Researcher: The target is an SRPBCC domain-containing protein from Luedemannella, possibly just one domain of it.

Target sequence: MAEIILDFFYAHPEARVWRGLTDSAQVAQWLMENDVVPRPGHRFRLRPVGLPGLDGLLHADVVRVDVGRALEMIWTAADLHLGVVWRLHPVPGGTVVEVLVTGYLGPGGHTRREQLGGALRTAFADRLPAVLAGGRLPG

Starting binder: MNLSFPPGASREEKEAVVEFAYELMELAKAELDEFMESFDEDSAEDYERLQALYNEEFEFKRQYYELARQL

The two are predicted to dock like this:
Amino acid sequence: MAEIILDFFYAHPEARVWRGLTDSAQVAQWLMENDVVPRPGHRFRLRPVGLPGLDGLLHADVVRVDVGRALEMIWTAADLHLGVVWRLHPVPGGTVVEVLVTGYLGPGGHTRREQLGGALRTAFADRLPAVLAGGRLPG
Amino acid sequence: MNLSFPPGASREEKEAVVEFAYELMELAKAELDEFMESFDEDSAEDYERLQALYNEEFEFKRQYYELARQL
């Protein structure tokens, strides 16, 4: 079983960060092409391109939504089954986001965990801040 | 600071490294908490400092968890 635990700080209000994490067009800019809607029971697709540790089409289920506070999902493919959680904590000066990924990454899980952990760090640390700072919404 | 287990380290030596990593994480948290008491929301310099302090705490936290999981 794999476990990835990461934390990030963004100098933005929790409502802005929440939109960045849950608006499909914004998520496509910093993470991957997707059809996310933050509604319990919503099933959608994820198309990771160039994300080490994730290859091919993923299916996702939204398990729980605490609007502005948490999005809990399950991501699945033939060779993986992951619990995936984004949690937001308002703090003075901005928002802290906790990232928790747990589950099965198939054969070679240790290497795949390191690759996925690195890809998530790049996305959340480097790409998401640019989306948040730009103020742009695609389309 | 990057911590790792010395080659051939005993369980006790590994536990000492993990404990030190925890202490570094707690010190980084304390420094952040102290800075927050005087944080100025109108100061760009203070936002830069806040980001740096969070980054430091989170890197120590990640290091601690990675070492602890290897015990």

Modeller: All structures and binding outcomes here are computed predictions, with no experiment behind them.

Researcher: What happens when the binder takes Y47F, Q51Y and F58S?

Modeller: The mutant ranks far worse and cannot be placed reliably on the target. In the starting binder's second helix, Y47 touches target A11 and G93, Q51 hydrogen-bonds to the backbone of target F9, and F58 lies against target D7, F8, F9 and V96. Small, polar serine probably cannot replace that ring, though any of the edits could contribute.

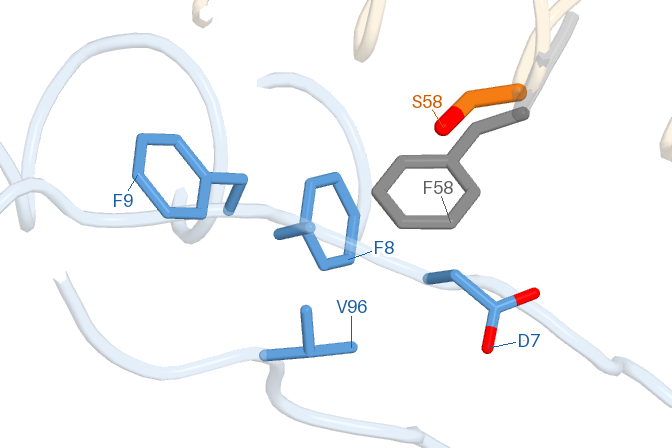
F58S laid onto the starting pose near target D7, F8, F9 and V96, with the old side chain gray, the new one orange and target residues blue. Each close-up shows one of several predicted models, with close polar atoms joined by dashes; the text counts only contacts that most of the models share.

Researcher: How about F58L with K61V?

Modeller: It is a far poorer predicted binder, with no trustworthy pose. Leucine stays hydrophobic but lacks a flat aromatic face, while valine cannot make the salt bridge from K61 to target D7. Either loss may matter.

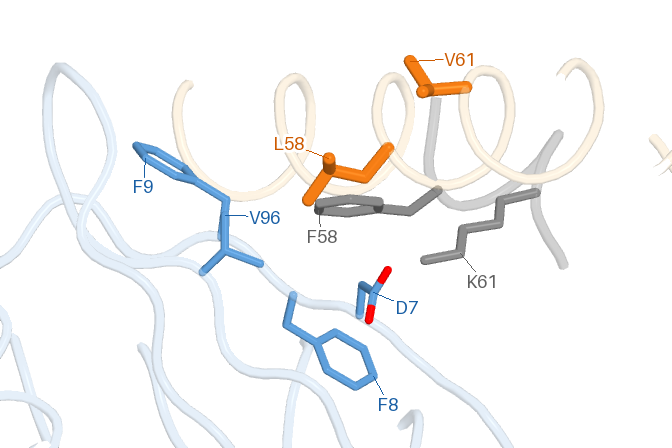
F58L and K61V beside target D7, F8, F9 and V96.

Researcher: And M36R, F58A and R69K?

Modeller: This ranks far worse, and its placement is uncertain. M36, in the first helix, rests against target P92, where a charge may be unwelcome. Alanine removes the ring at 58, and lysine keeps the positive charge that R69 holds near target R113.

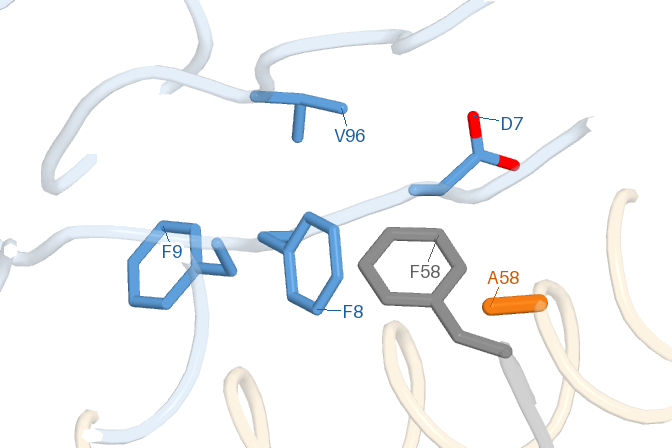
F58A with target D7, F8, F9 and V96.

Researcher: What does F58L do alongside E66D?

Modeller: The pair is predicted to bind far worse, without a dependable pose. K61 survives this time, but E66 forms a salt bridge with target R113 that the shorter aspartate may not reach, so leucine cannot take all the blame.

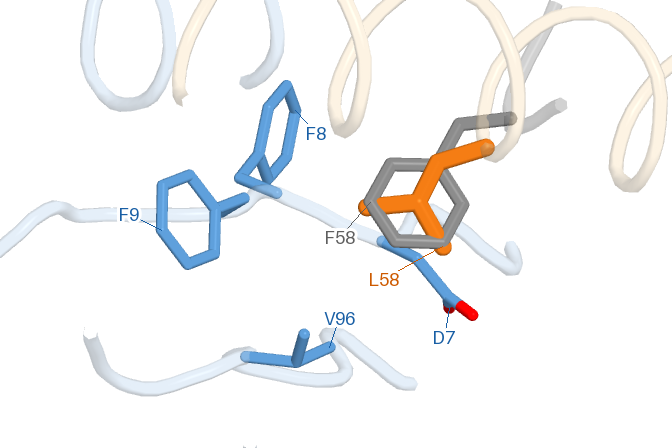
F58L against target D7, F8, F9 and V96.

Researcher: Suppose the edits are F58Y and K61G.

Modeller: That ranks far worse, with no convincing arrangement. Tyrosine keeps the ring but brings a hydroxyl to a largely nonpolar patch. Glycine gives up the salt bridge to target D7 and tends to destabilize helices.

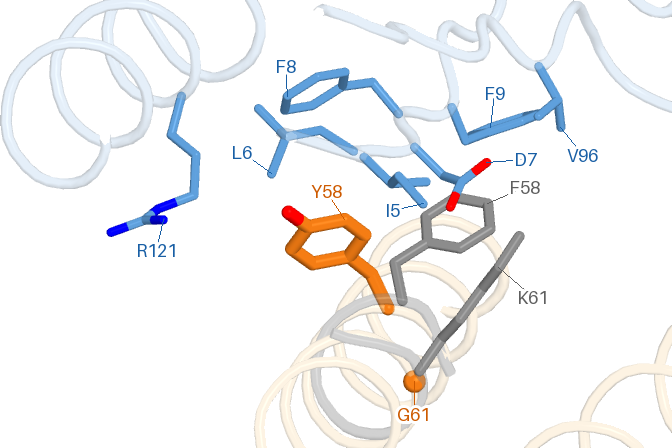
F58Y and K61G laid onto the starting pose near target D7, F8, F9 and V96.

Researcher: What about L50F, Y54L and R69W?

Modeller: They make a far poorer predicted binder whose position is unresolved. L50 and Y54 both lean on target F9, and Y54 also reaches target V96. Enlarging one and shrinking the other may spoil that fit, while tryptophan adds bulk near target R113. The starting binder remains the working design.

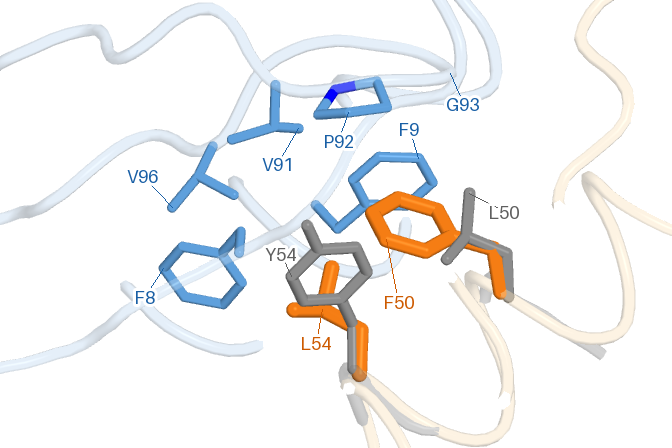
Y54L and L50F overlaid on the starting pose near target F9, V91 and V96.

Researcher: How do M36I, R62F and Q70R fare?

Modeller: This mutant ranks better and becomes the working design, carrying all three edits forward. I36 keeps the contact with target P92. R62 lay against the similarly charged target R121; phenylalanine keeps that contact without the repulsion and also reaches target L6. Q70 had no lasting partner, whereas R70 forms a salt bridge with target E114. These are plausible gains, but their contributions cannot be separated.

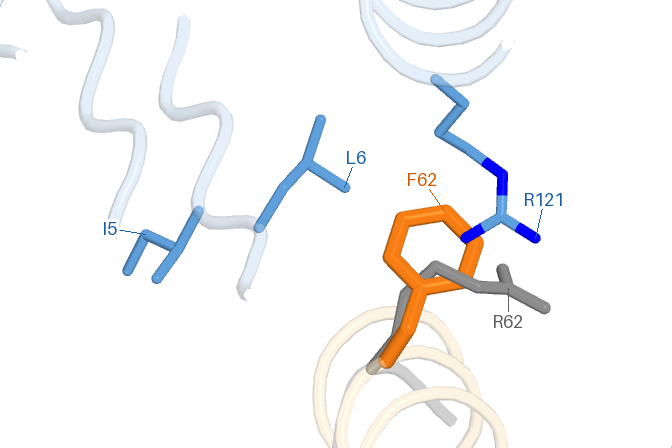
R62F near target I5, L6 and R121.

Researcher: From there, what do E59K and F62Y do?

Modeller: The ranking is about the same, so neither is kept. Position 59 makes no persistent target contact with either charge. Y62 still touches target L6 but not R121, and the bridge from R70 to target E114 disappears, suggesting that those two contacts are dispensable.

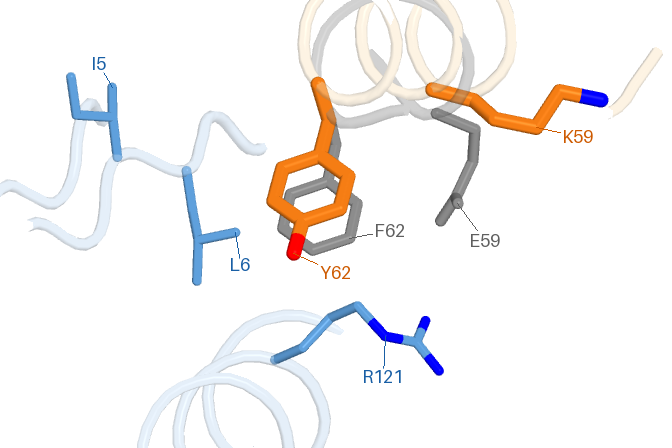
F62Y and E59K, with target I5, L6 and R121.

Researcher: And E59D with R70K?

Modeller: The mutant is predicted to bind far worse and has no reliable pose. Both edits preserve charge, E59 has no regular partner, and the bridge from R70 to target E114 seemed dispensable, so the contacts do not explain this. Aspartate's poorer fit in helices is one possibility.

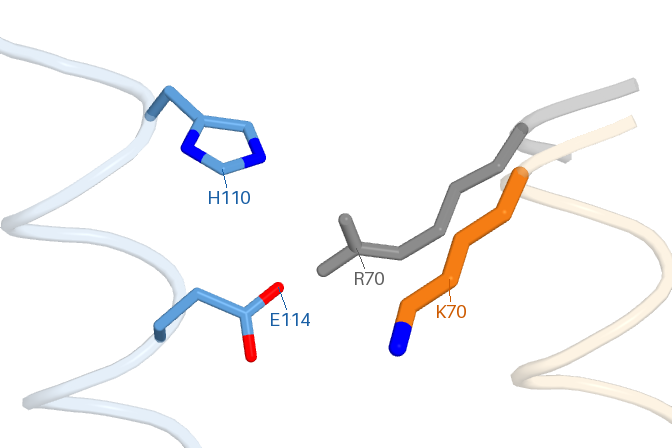
R70K near target H110 and E114.

Researcher: What comes of I36T, K61I and E66D?

Modeller: They rank far worse, leaving the placement in doubt. Threonine is more polar against target P92, isoleucine cannot pair with target D7, and aspartate has less reach toward target R113. Disturbing both salt bridges may be costly even with F58 intact.

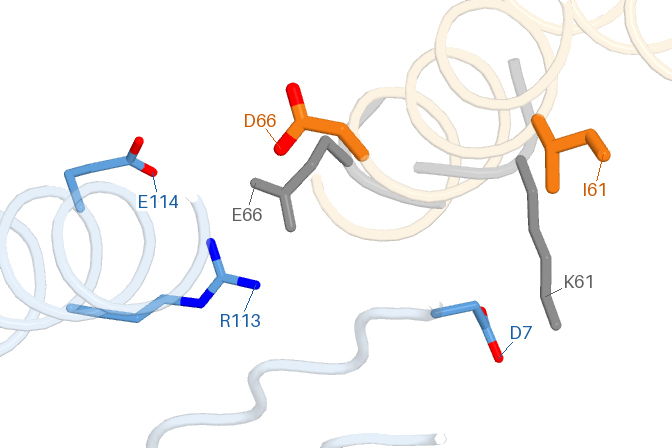
K61I and E66D laid onto the working design's pose near target D7, R113 and E114.

Researcher: How about F39I, Q51V and F58K?

Modeller: That is a far poorer predicted binder, with no credible pose. F39, in the binder's loop, loses the ring that rests on target G93. Valine's side chain cannot hydrogen-bond to the backbone of target F9, and lysine brings a charge toward target F8, F9 and V96. Each could hurt.

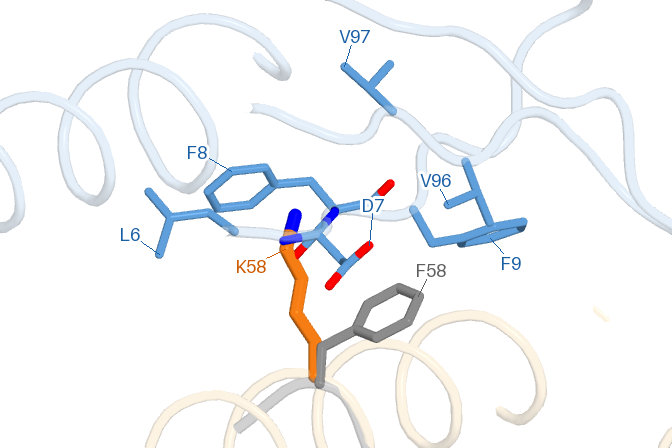
F58K overlaid on the working design's pose among target D7, F8, F9 and V96.

Researcher: What about Y54V and E59Y?

Modeller: The pair ranks far worse and cannot be positioned with confidence. Valine is probably too short to cover target F9 and V96 as Y54 does. Since E59 has no regular target contact, Y54V is the likelier cause, though it is not isolated.

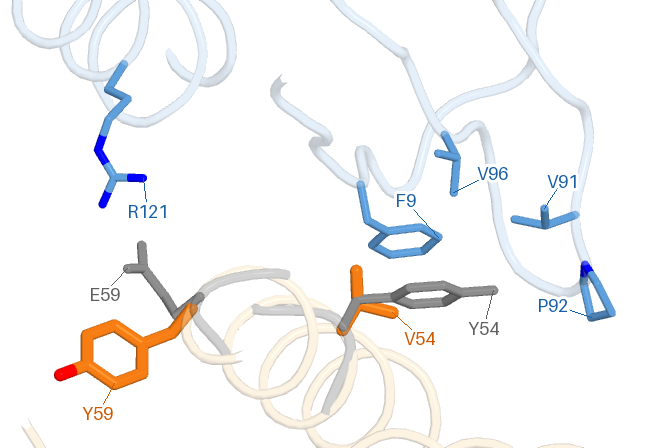
Y54V and E59Y laid onto the working design's pose, with target F9, V96 and R121.

Researcher: And Q51R with F58Y?

Modeller: Predicted binding is far worse, and the pose is uncertain. Q51 both touches target F9 and hydrogen-bonds to its backbone, a geometry that the longer arginine may not match. The hydroxyl at 58 could also crowd the target's strand.

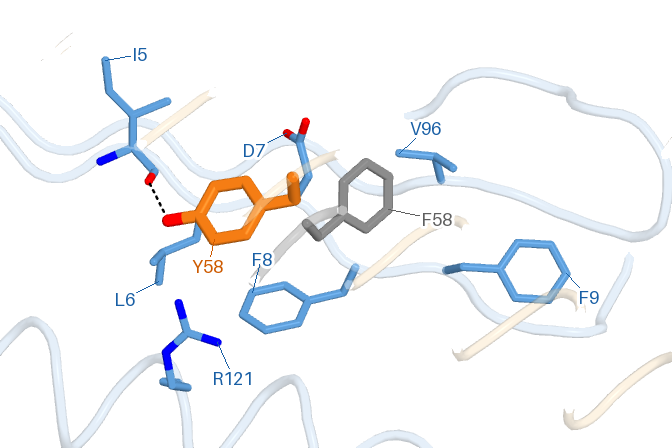
F58Y beside target D7, F8, F9 and V96.

Researcher: What if F58Y comes with R69K?

Modeller: It ranks far worse, again without a dependable pose. In the working design, R69 touches target R113 despite their shared charge and forms a salt bridge with target E114, which lysine might not reproduce. Still, tyrosine at 58 fares badly with different companions, suggesting that even an added hydroxyl is unwelcome.

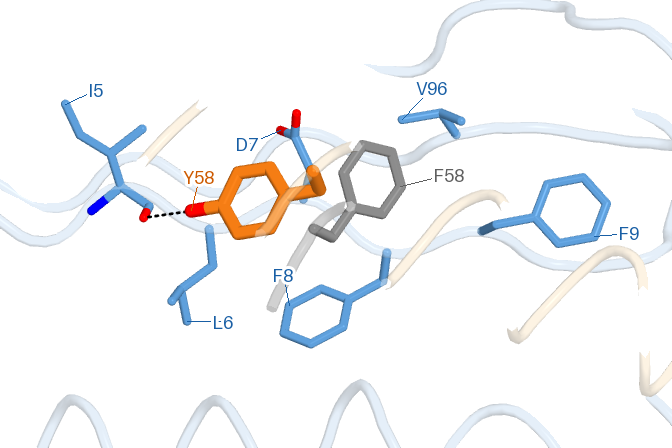
F58Y with target L6, D7, F8, F9 and V96.

Researcher: How do F58N and E59D compare?

Modeller: They give a far poorer predicted binder that cannot be placed reliably. Asparagine offers a small polar group where the ring covered target F8, F9 and V96. However, E59D also appears in an earlier mutant that ranks far worse, so it may share responsibility.

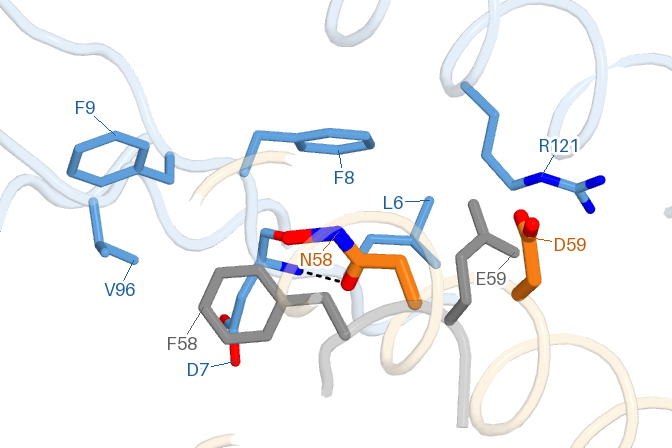
F58N and E59D near target D7, F8, F9, V96 and R121.

Researcher: What do M25Y, F62R and R70Q do?

Modeller: The mutant ranks about level, and the working design stays. Position 25, in the first helix, has no lasting target contact either way. R62 gives up target L6 and again sits near the positive R121. Q70 loses the bridge to target E114, and R69 stops touching target R113. Undoing two earlier edits thus costs little, which cautions against crediting them for the earlier gain. I36 may matter, or Y25 may compensate.

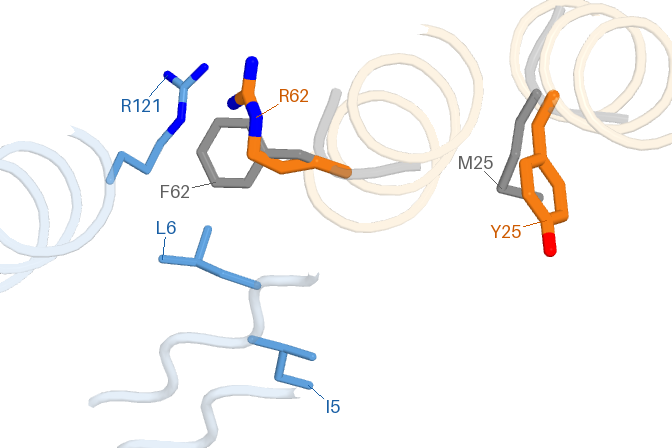
F62R and M25Y, with target I5, L6 and R121.

Researcher: And D40N with E56R?

Modeller: This is a better predicted binder, and both edits join the working design. Neither position 40, in the loop, nor 56, in the second helix, makes a persistent target contact before or after, so direct contacts do not explain the gain. Making an acidic binder less negative might help indirectly.

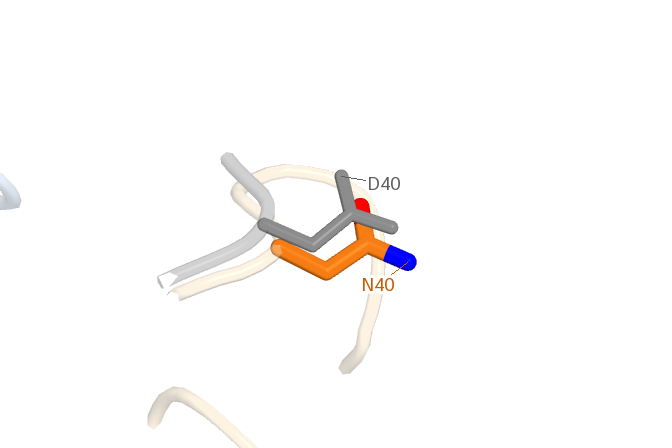
D40N, with no target residue close enough to be drawn.

Researcher: Which design is best overall?

Modeller: That last mutant, which carries M36I, D40N, E56R, R62F and Q70R. It ranks far better than the start, and its interface is predicted with confidence.

Final binder: MNLSFPPGASREEKEAVVEFAYELMELAKAELDEFIESFNEDSAEDYERLQALYNREFEFKFQYYELARRL

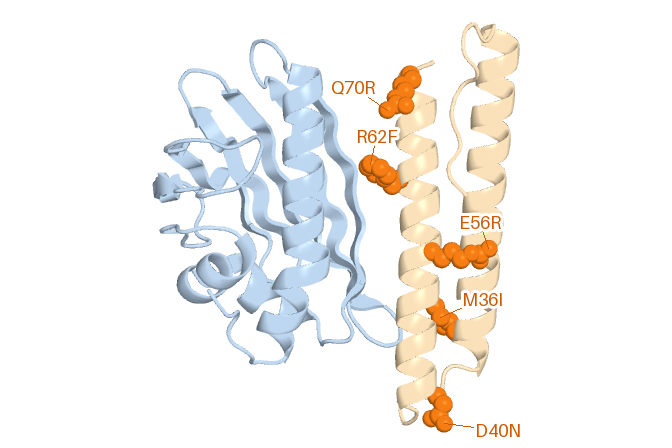
The whole final complex, with the target pale blue, the binder pale orange and side chains that differ from the start as orange spheres.

Researcher: So what does this target want from a binder?

Modeller: The predictions favor a helix laying hydrophobic side chains along the target's strand from I5 to F9. Binder F58 covers target D7, F8, F9 and V96, while L50 and Y54 meet target F9 and Q51 hydrogen-bonds to its backbone. In the final model, binder F62 touches target L6 and Y65 touches target I5, although position 62 appears tolerant. Nonpolar or aromatic side chains at binder positions 36, 39 and 47 rest on the target's loops at P92, G93 and A11.

They also favor long, charged side chains that complement the target: binder K61 with D7, E66 with R113, and R69 with E114. The bridge from binder R70 is absent in the final model and looks optional.

Above all, the predictions argue against replacing F58, since every mutant that does so ranks far worse, whether the substitute is small, polar, charged, aliphatic or tyrosine. They also discourage shrinking Y54, replacing Q51, removing the charge at 61, and using aspartate at 59 or 66. These edits always come with others, so each warning is an inference.